Nanobody design against a DUF86 domain-containing protein

The target was a DUF86 domain-containing protein from the Bacteroidota/Chlorobiota group, and the binder was a nanobody (VHH) of 126 residues.

Target sequence: MTLKKRNYRIYLEDIHLSMTRIVEYVGDISFDGFKQNHLIIDAVVRNFEIIGEASKNIPEQIKEKYPEIPWKKMYSLRNLMSHEYFGVDYEMIWEIITSDLPQNIKDMSKILKAE

Starting nanobody: QVQLVESGGGLVQAGGSLRLSCAVSGRTSSLSIFGWFRQAPGKEREFVAGIRRSGISTYVADSAKGRFTISRDNAKNSVYLQMDSLKPEDTALYYCAAIKTNWIYDIGDLENYDYWGQGTQVTVSS

A model of the two together, with the target as the first chain:
Amino acid sequence: MTLKKRNYRIYLEDIHLSMTRIVEYVGDISFDGFKQNHLIIDAVVRNFEIIGEASKNIPEQIKEKYPEIPWKKMYSLRNLMSHEYFGVDYEMIWEIITSDLPQNIKDMSKILKAE
Amino acid sequence: QVQLVESGGGLVQAGGSLRLSCAVSGRTSSLSIFGWFRQAPGKEREFVAGIRRSGISTYVADSAKGRFTISRDNAKNSVYLQMDSLKPEDTALYYCAAIKTNWIYDIGDLENYDYWGQGTQVTVSS
């Protein structure tokens, strides 16, 4: 096997980093604070787009091995944001950030150690 | 192993109110979204209202907007549907449902719901 067959690791790292950045940018602000802070919103949205774009480059065999990561939903969100940036439901985004990303980050860390 | 048990249904006159309750038990920490659906005889099950884990956002179907309110009480592990200004067309079996997966965009899509209660009958007389 050549090193070229494992170049998808860069995309796994991009996903993990971007998830981590989103949680870091939001910090301890409230939802009302998030909704009113366009700089944080823009930074969060950009990182969700990075996550979705990177997920397209993950081999199907890897996605099947780690079904705890919502690979398909990650790139579906990126597509939604690319076409309807200001129409995105920020309550939904907030729920992903506060309720899902912390566990997703832990899962990505384990994947990076195994791959 | 999540269990959902609805209560609070009954017979009510048009214009009246009812409050449905959904008691949630089992491994509730994995649940992200709760929804209420209803099914009238001979009709398809349809979305009524939904609420995310945070309780900040609620979603109500157009047919129920302004009349129904969904809420949750995390301390009691309960979800409620307050139904006001009831109409005969609201007559149906009402189901509580829950989603365990994450990154859900369409809270009204019944195929996203992993757990369902047995339902509670609401009958609105004219």

The site was a mostly helical surface, where hydrophobic target residues such as M74, L77, M92 and I96 lay among charged ones such as K73, E91, E95 and D100. Numbering is sequential along each chain and follows no antibody scheme. All structures and binding effects here were inferred by computation, not observed in experiments. Each trial made substitutions in the nanobody's best sequence so far, called the parent sequence.

Trial 1. Y59E and W103D were made together. Y59 (CDR2) grazed target D89 and E91, while W103 (CDR3) lay against target F48, M74, L77, I96, L101 and their neighbours and hydrogen-bonded to target D100 and N104. In this variant, predicted recognition of the target was far poorer than in the parent sequence. No reliable binding pose emerged. An aspartate in a hydrophobic pocket was a plausible cause, but a glutamate near acidic residues could also have contributed.

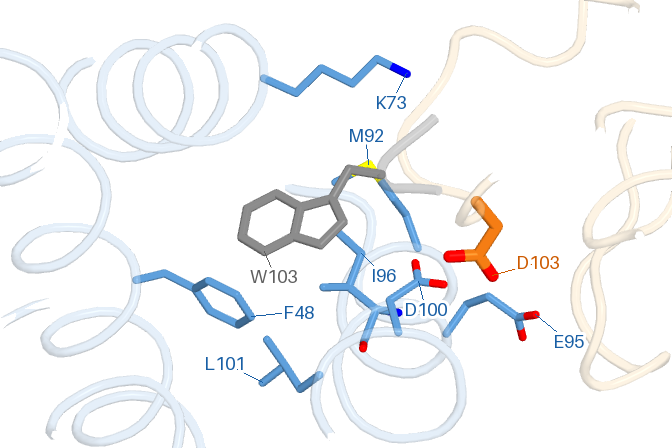
W103D near target F48, I96 and L101, with the variant laid onto the earlier pose; the old side chain is gray, the new one orange and target residues blue. These views use one predicted model apiece and draw its polar contacts as dashes; some don't hold up in repeat predictions, and the text doesn't count them.

Trial 2. S57T was paired with N112M. S57 (CDR2) touched and hydrogen-bonded to target E91, and N112 (CDR3) had no steady contact. Predicted affinity improved, and both substitutions were carried forward. T57 touched target E91 and E95 and hydrogen-bonded to the latter, M112 brushed target K73, and binder D114 gained a salt bridge to that lysine. Threonine's added methyl may have improved the fit, though the two effects could not be separated.

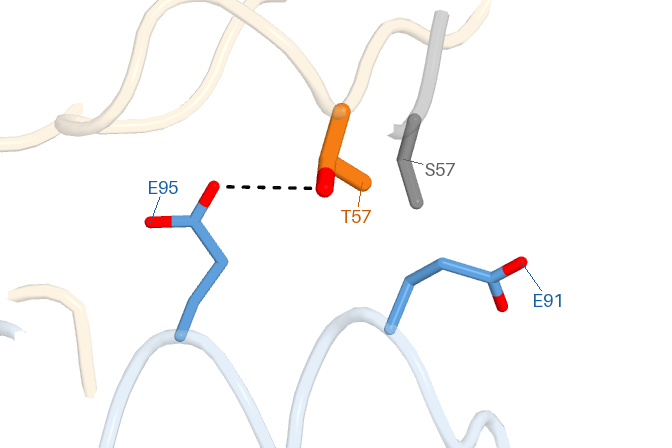
S57T beside target E91 and E95.

Trial 3. S54R replaced a CDR2 serine that hydrogen-bonded to target E95 through both backbone and side chain. Modelled binding strength was lower than for the parent sequence. R54 formed a salt bridge with target E95 and a hydrogen bond to target T98, but binder T57 lost its own bond to E95. The new charge pair may not have repaid the rearrangement around it.

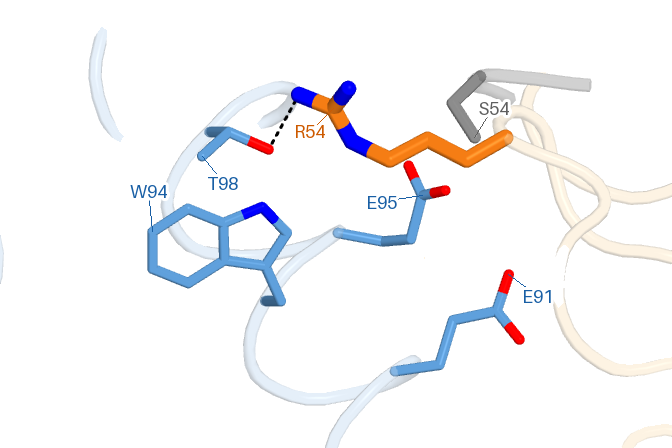
S54R with target E91, W94, E95 and T98.

Trial 4. R53S removed a CDR2 arginine that rested against target S99 and formed a salt bridge with target D100. Predicted binding trailed that of the parent sequence. S53 made no steady contact, and binder R52 lost touch with target M92. Serine was probably too short, and lacked the charge, to engage the aspartate.

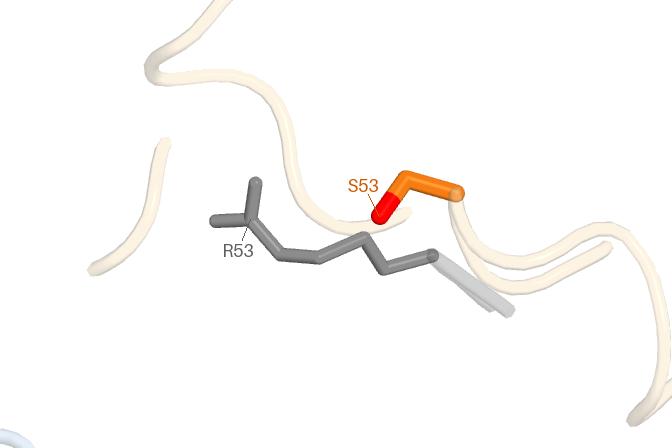
R53S, with the old binder laid onto the new pose and no target residue close enough to draw.

Trial 5. R53K altered the same arginine, which contacted target S99 and D100. With K53 in place, the binder was predicted to outbind the parent sequence, and the substitution was kept. Lysine preserved both interactions and added a hydrogen bond to the backbone of target S99, although binder D114 lost its salt bridge. The compact amine may have fitted here better than arginine's broad guanidinium group.

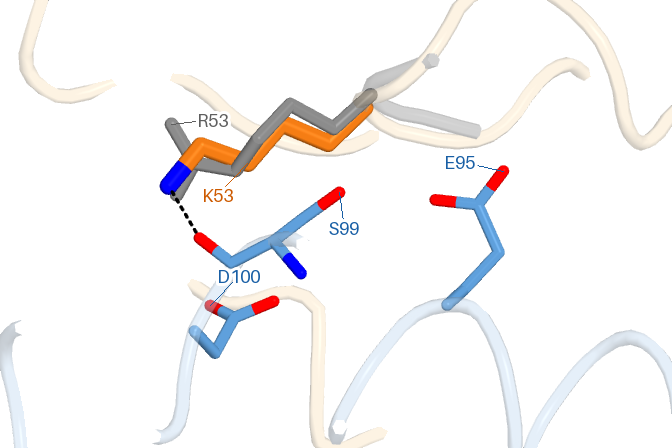
R53K with target E95, S99 and D100.

Trial 6. I33P changed a CDR1 residue with no steady target contact. Computed recognition of the target was much poorer than in the parent sequence. P33 made no steady contact either, but the pose shifted and binder K53 lost its bonds to target S99 and D100. Proline restricts the backbone and may have disturbed the support for the binding loops.

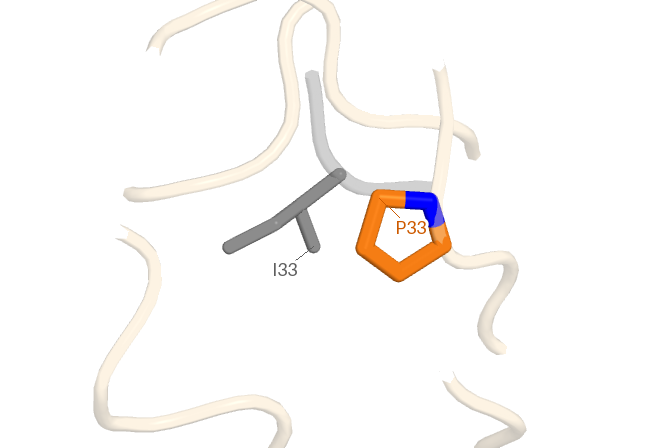
I33P, with no target residue close enough to draw.

Trial 7. S54A was combined with Y105H. S54 hydrogen-bonded to target E95, and Y105 (CDR3) lay across target L77, L80, M81, E84 and M92. Predicted affinity was greatly reduced. A54 retained only the backbone bond, while H105 picked up target S76 but lost L77, M81 and E84. The smaller, more polar ring probably covered this patch less well, although the missing serine hydroxyl could also have mattered.

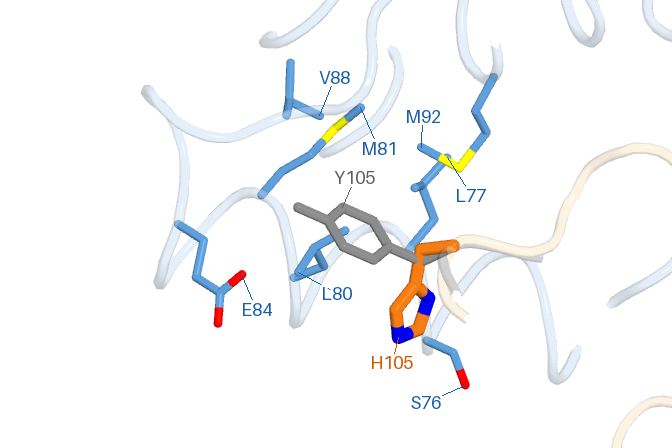
Y105H among target L77, L80, M81, E84 and M92.

Trial 8. N102G removed a CDR3 side chain at a position that hydrogen-bonded to target E95 and D100. Modelled binding strength was far lower than for the parent sequence. The pose shifted, and G102 bonded through its backbone to target K73 instead. Losing the amide while adding flexibility probably loosened the loop next to binder W103.

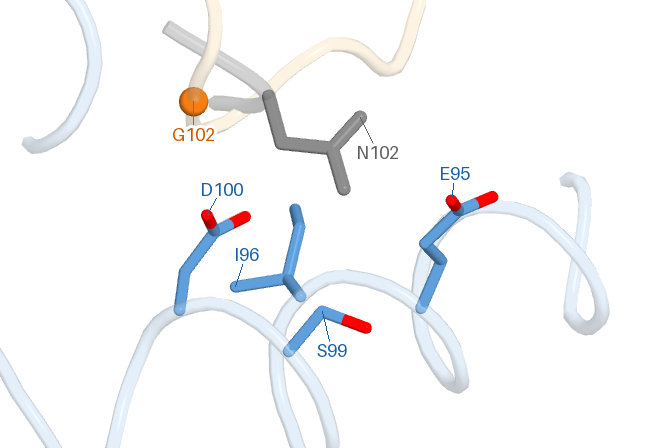
N102G with target E95, I96, S99 and D100.

Trial 9. Y59H and Y105F were introduced together. Y59 by then touched and hydrogen-bonded to target D89, while Y105 covered the patch around target L80 and M81. Predicted binding fell far behind that of the parent sequence. H59 had no steady contact, and F105 kept target L77, L80 and M92 but lost M81 and E84. Either tyrosine may have been needed for its reach or its hydroxyl.

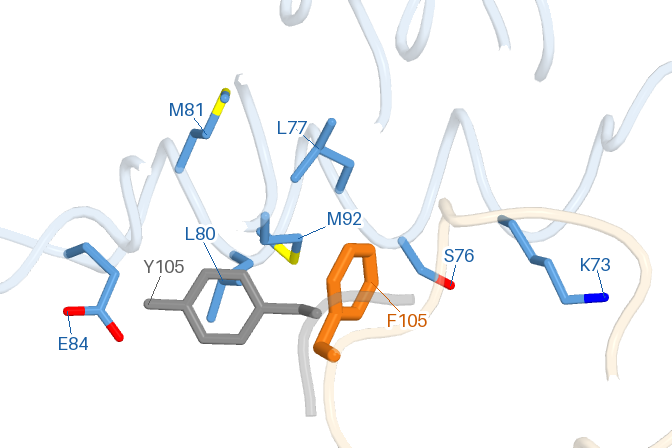
Y105F among target S76, L77, L80, M81 and M92.

Trial 10. K53Y replaced the lysine bonded to target S99 and D100. With Y53 in place, the binder was predicted to underperform the parent sequence by a wide margin. Y53 found no steady contact, the pose moved, and binder R52 came away from target M92 and E95. Together with the serine and lysine variants, this suggested a preference for a long, positively charged side chain.

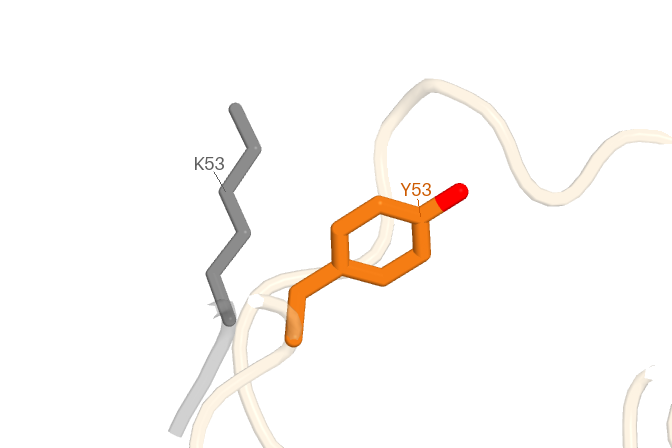
K53Y, with the old binder laid onto the new pose and no target residue close enough to draw.

Trial 11. R52T shortened a CDR2 side chain that rested on target M92 and E95. Predicted recognition of the target was poorer than in the parent sequence. T52 reached only E95, and binder K53 lost its bonds to target S99 and D100. Arginine's long stem probably supplied contact with the methionine that threonine could not.

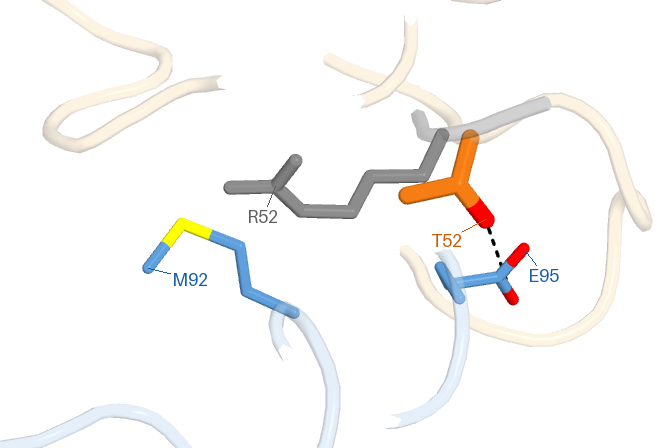
R52T with target M92 and E95.

Trial 12. S54E and Y105E altered the serine bonded to target E95 and the tyrosine on the patch around target L80. Computed affinity dropped sharply. E54 touched target E95 without hydrogen-bonding to it, and E105 reached only target S76 and L80. Repulsion between glutamates and charge on a hydrophobic surface were both plausible costs.

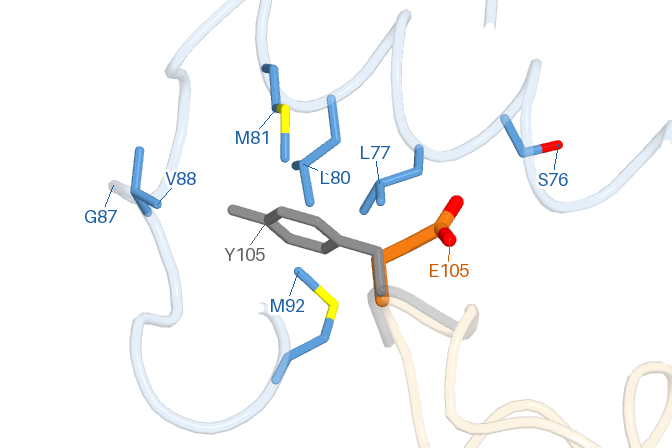
Y105E near target S76, L77, L80, M81 and M92.

Trial 13. S54Y put an aromatic ring in place of the serine that hydrogen-bonded to target E95. Predicted binding strength was higher than for the parent sequence, and Y54 was carried forward. It only skimmed target E95 and S99, but binder I56 and T57 gained hydrogen bonds to target E91, while binder K53 lost its bonds to target S99 and D100. CDR2 may have settled more favorably, although R54 had produced similar backbone bonds without benefit, so the contacts did not fully explain the gain.

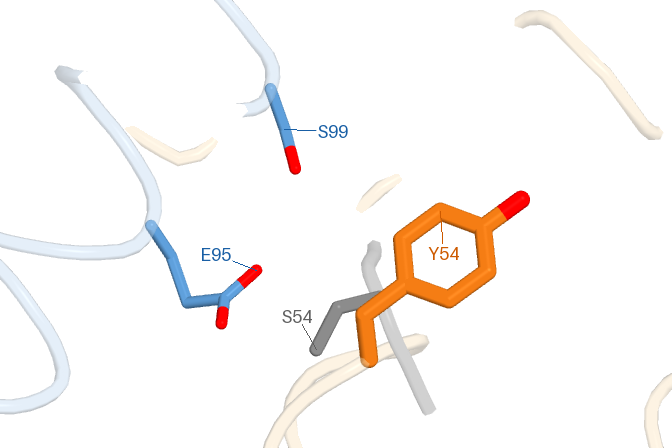
S54Y beside target E95 and S99.

Trial 14. Y54R replaced that tyrosine, which lightly touched target E95 and S99. Modelled binding lagged far behind that of the parent sequence. R54 lay against target E95 and bonded to it through the backbone, while binder N102 lost its close fit against target D100. These modest changes did not account for the size of the loss.

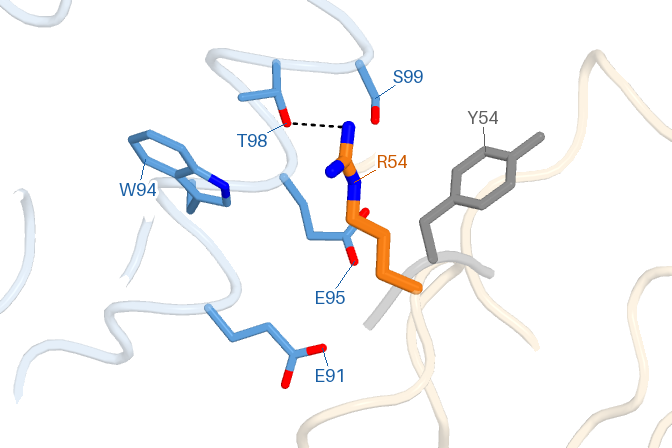
Y54R with target E91, W94, E95, T98 and S99.

Trial 15. T57S restored the starting residue where threonine hydrogen-bonded to target E91 through backbone and side chain. With S57 in place, the binder was predicted to be much weaker than the parent sequence. It could not be placed reliably on the target. Since serine keeps the hydroxyl, threonine's methyl branch probably helped hold this part of CDR2 in shape, at least in this background.

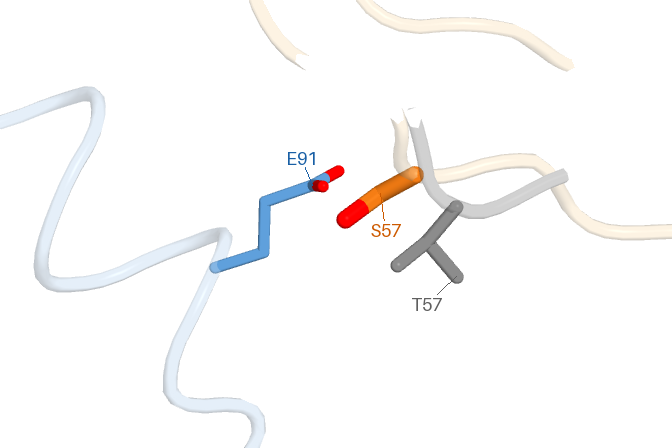
T57S near target E91, with the variant laid onto the earlier pose.

Trial 16. G55A added a methyl group to a CDR2 glycine in marginal contact with target E91 and E95. Predicted recognition of the target was poorer than in the parent sequence. A55 made fuller contact with both glutamates, so lost contact was not the explanation. The turn may have needed a backbone shape that glycine adopts more easily.

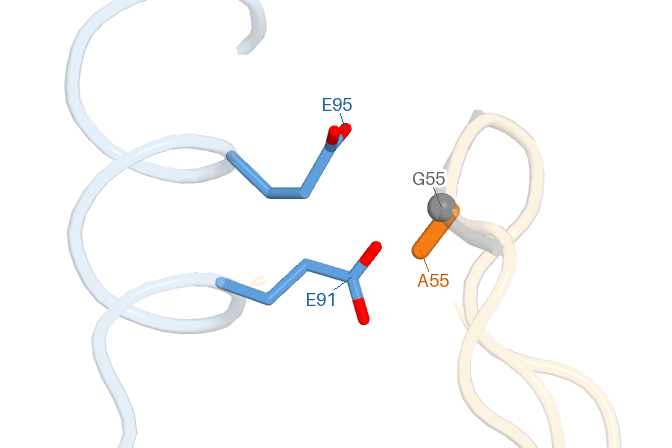
G55A beside target E91 and E95.

Trial 17. I104N changed a CDR3 isoleucine that leaned on target K73. Predicted affinity was greatly reduced. The pose shifted, the new asparagine only grazed target K73, M92 and I96, and binder T101 lost contact with the lysine. Isoleucine probably suited the lysine's hydrocarbon stem better than a polar amide did.

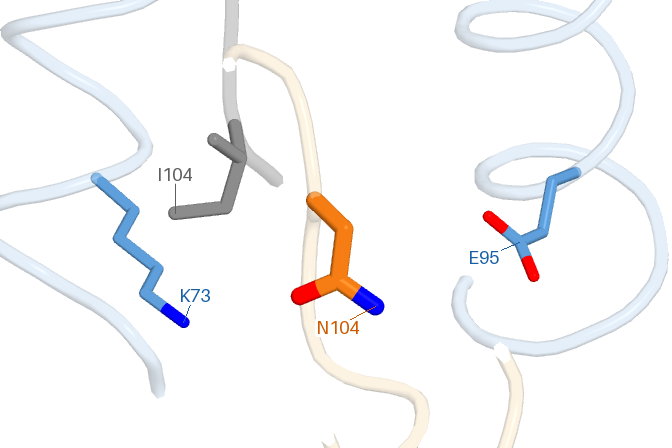
I104N with target K73 and E95.

Trial 18. I99E changed a CDR3 isoleucine that just reached target K73. Computed binding strength was far lower than for the parent sequence. E99 formed a salt bridge with the lysine, but binder D114 lost the one it had there. The glutamate apparently displaced an existing partner, and may also have removed hydrophobic support from the loop.

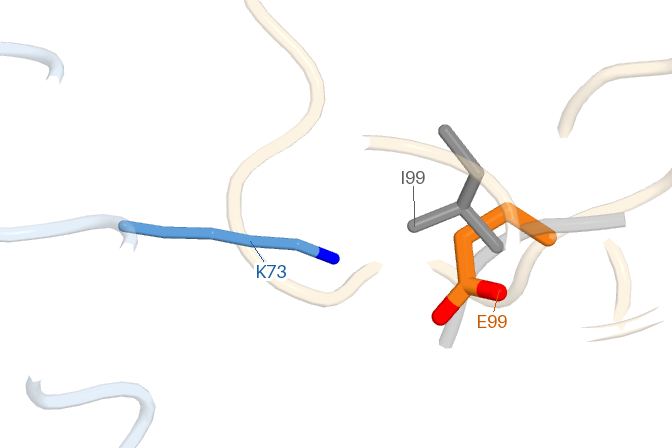
I99E with target K73.

The best design came from trial 13. It carried R53K, S54Y, S57T and N112M, had a confidently modelled interface, and was predicted to bind far better than the starting nanobody.

Final sequence: QVQLVESGGGLVQAGGSLRLSCAVSGRTSSLSIFGWFRQAPGKEREFVAGIRKYGITTYVADSAKGRFTISRDNAKNSVYLQMDSLKPEDTALYYCAAIKTNWIYDIGDLEMYDYWGQGTQVTVSS

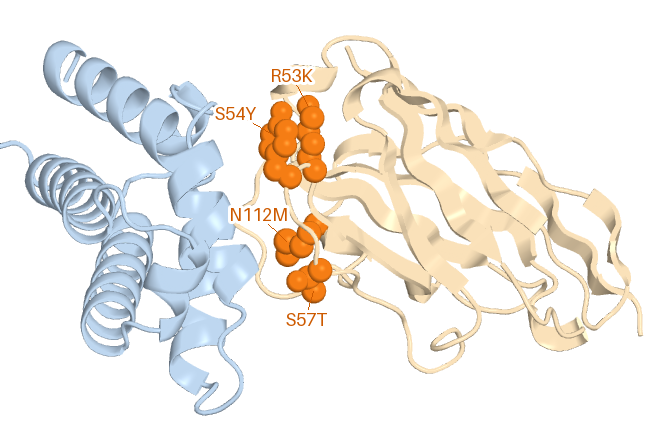
The final complex, with the target pale blue, the binder pale orange and side chains that differ from the start as orange spheres.

The predictions favored a CDR3 with large aromatic residues on the target's hydrophobic surfaces: W103 against target F48, I51, M74, L77, I96 and L101, and Y105 over target L80, M81 and M92. Both were changed only alongside other substitutions, so their individual importance remained an inference. Binder N102 supplied an amide for target D100, while target K73 was met by binder T101, hydrophobic I104 and M112, and acidic D114.

In CDR2, the predictions favored long R52 over target M92 and E95, tyrosine at 54, glycine at 55, and threonine at 57 bonded to target E91, with Y59 reaching target D89. Lysine was the preferred residue tried at 53, although its salt bridge was absent from the final model. The changes to avoid were proline at 33, uncharged replacements at 53, arginine at 54, glutamate at 99, glycine at 102 and a polar amide at 104. A new salt bridge did not by itself improve predicted binding, and where one appeared at 54 or 99 an existing bond was lost.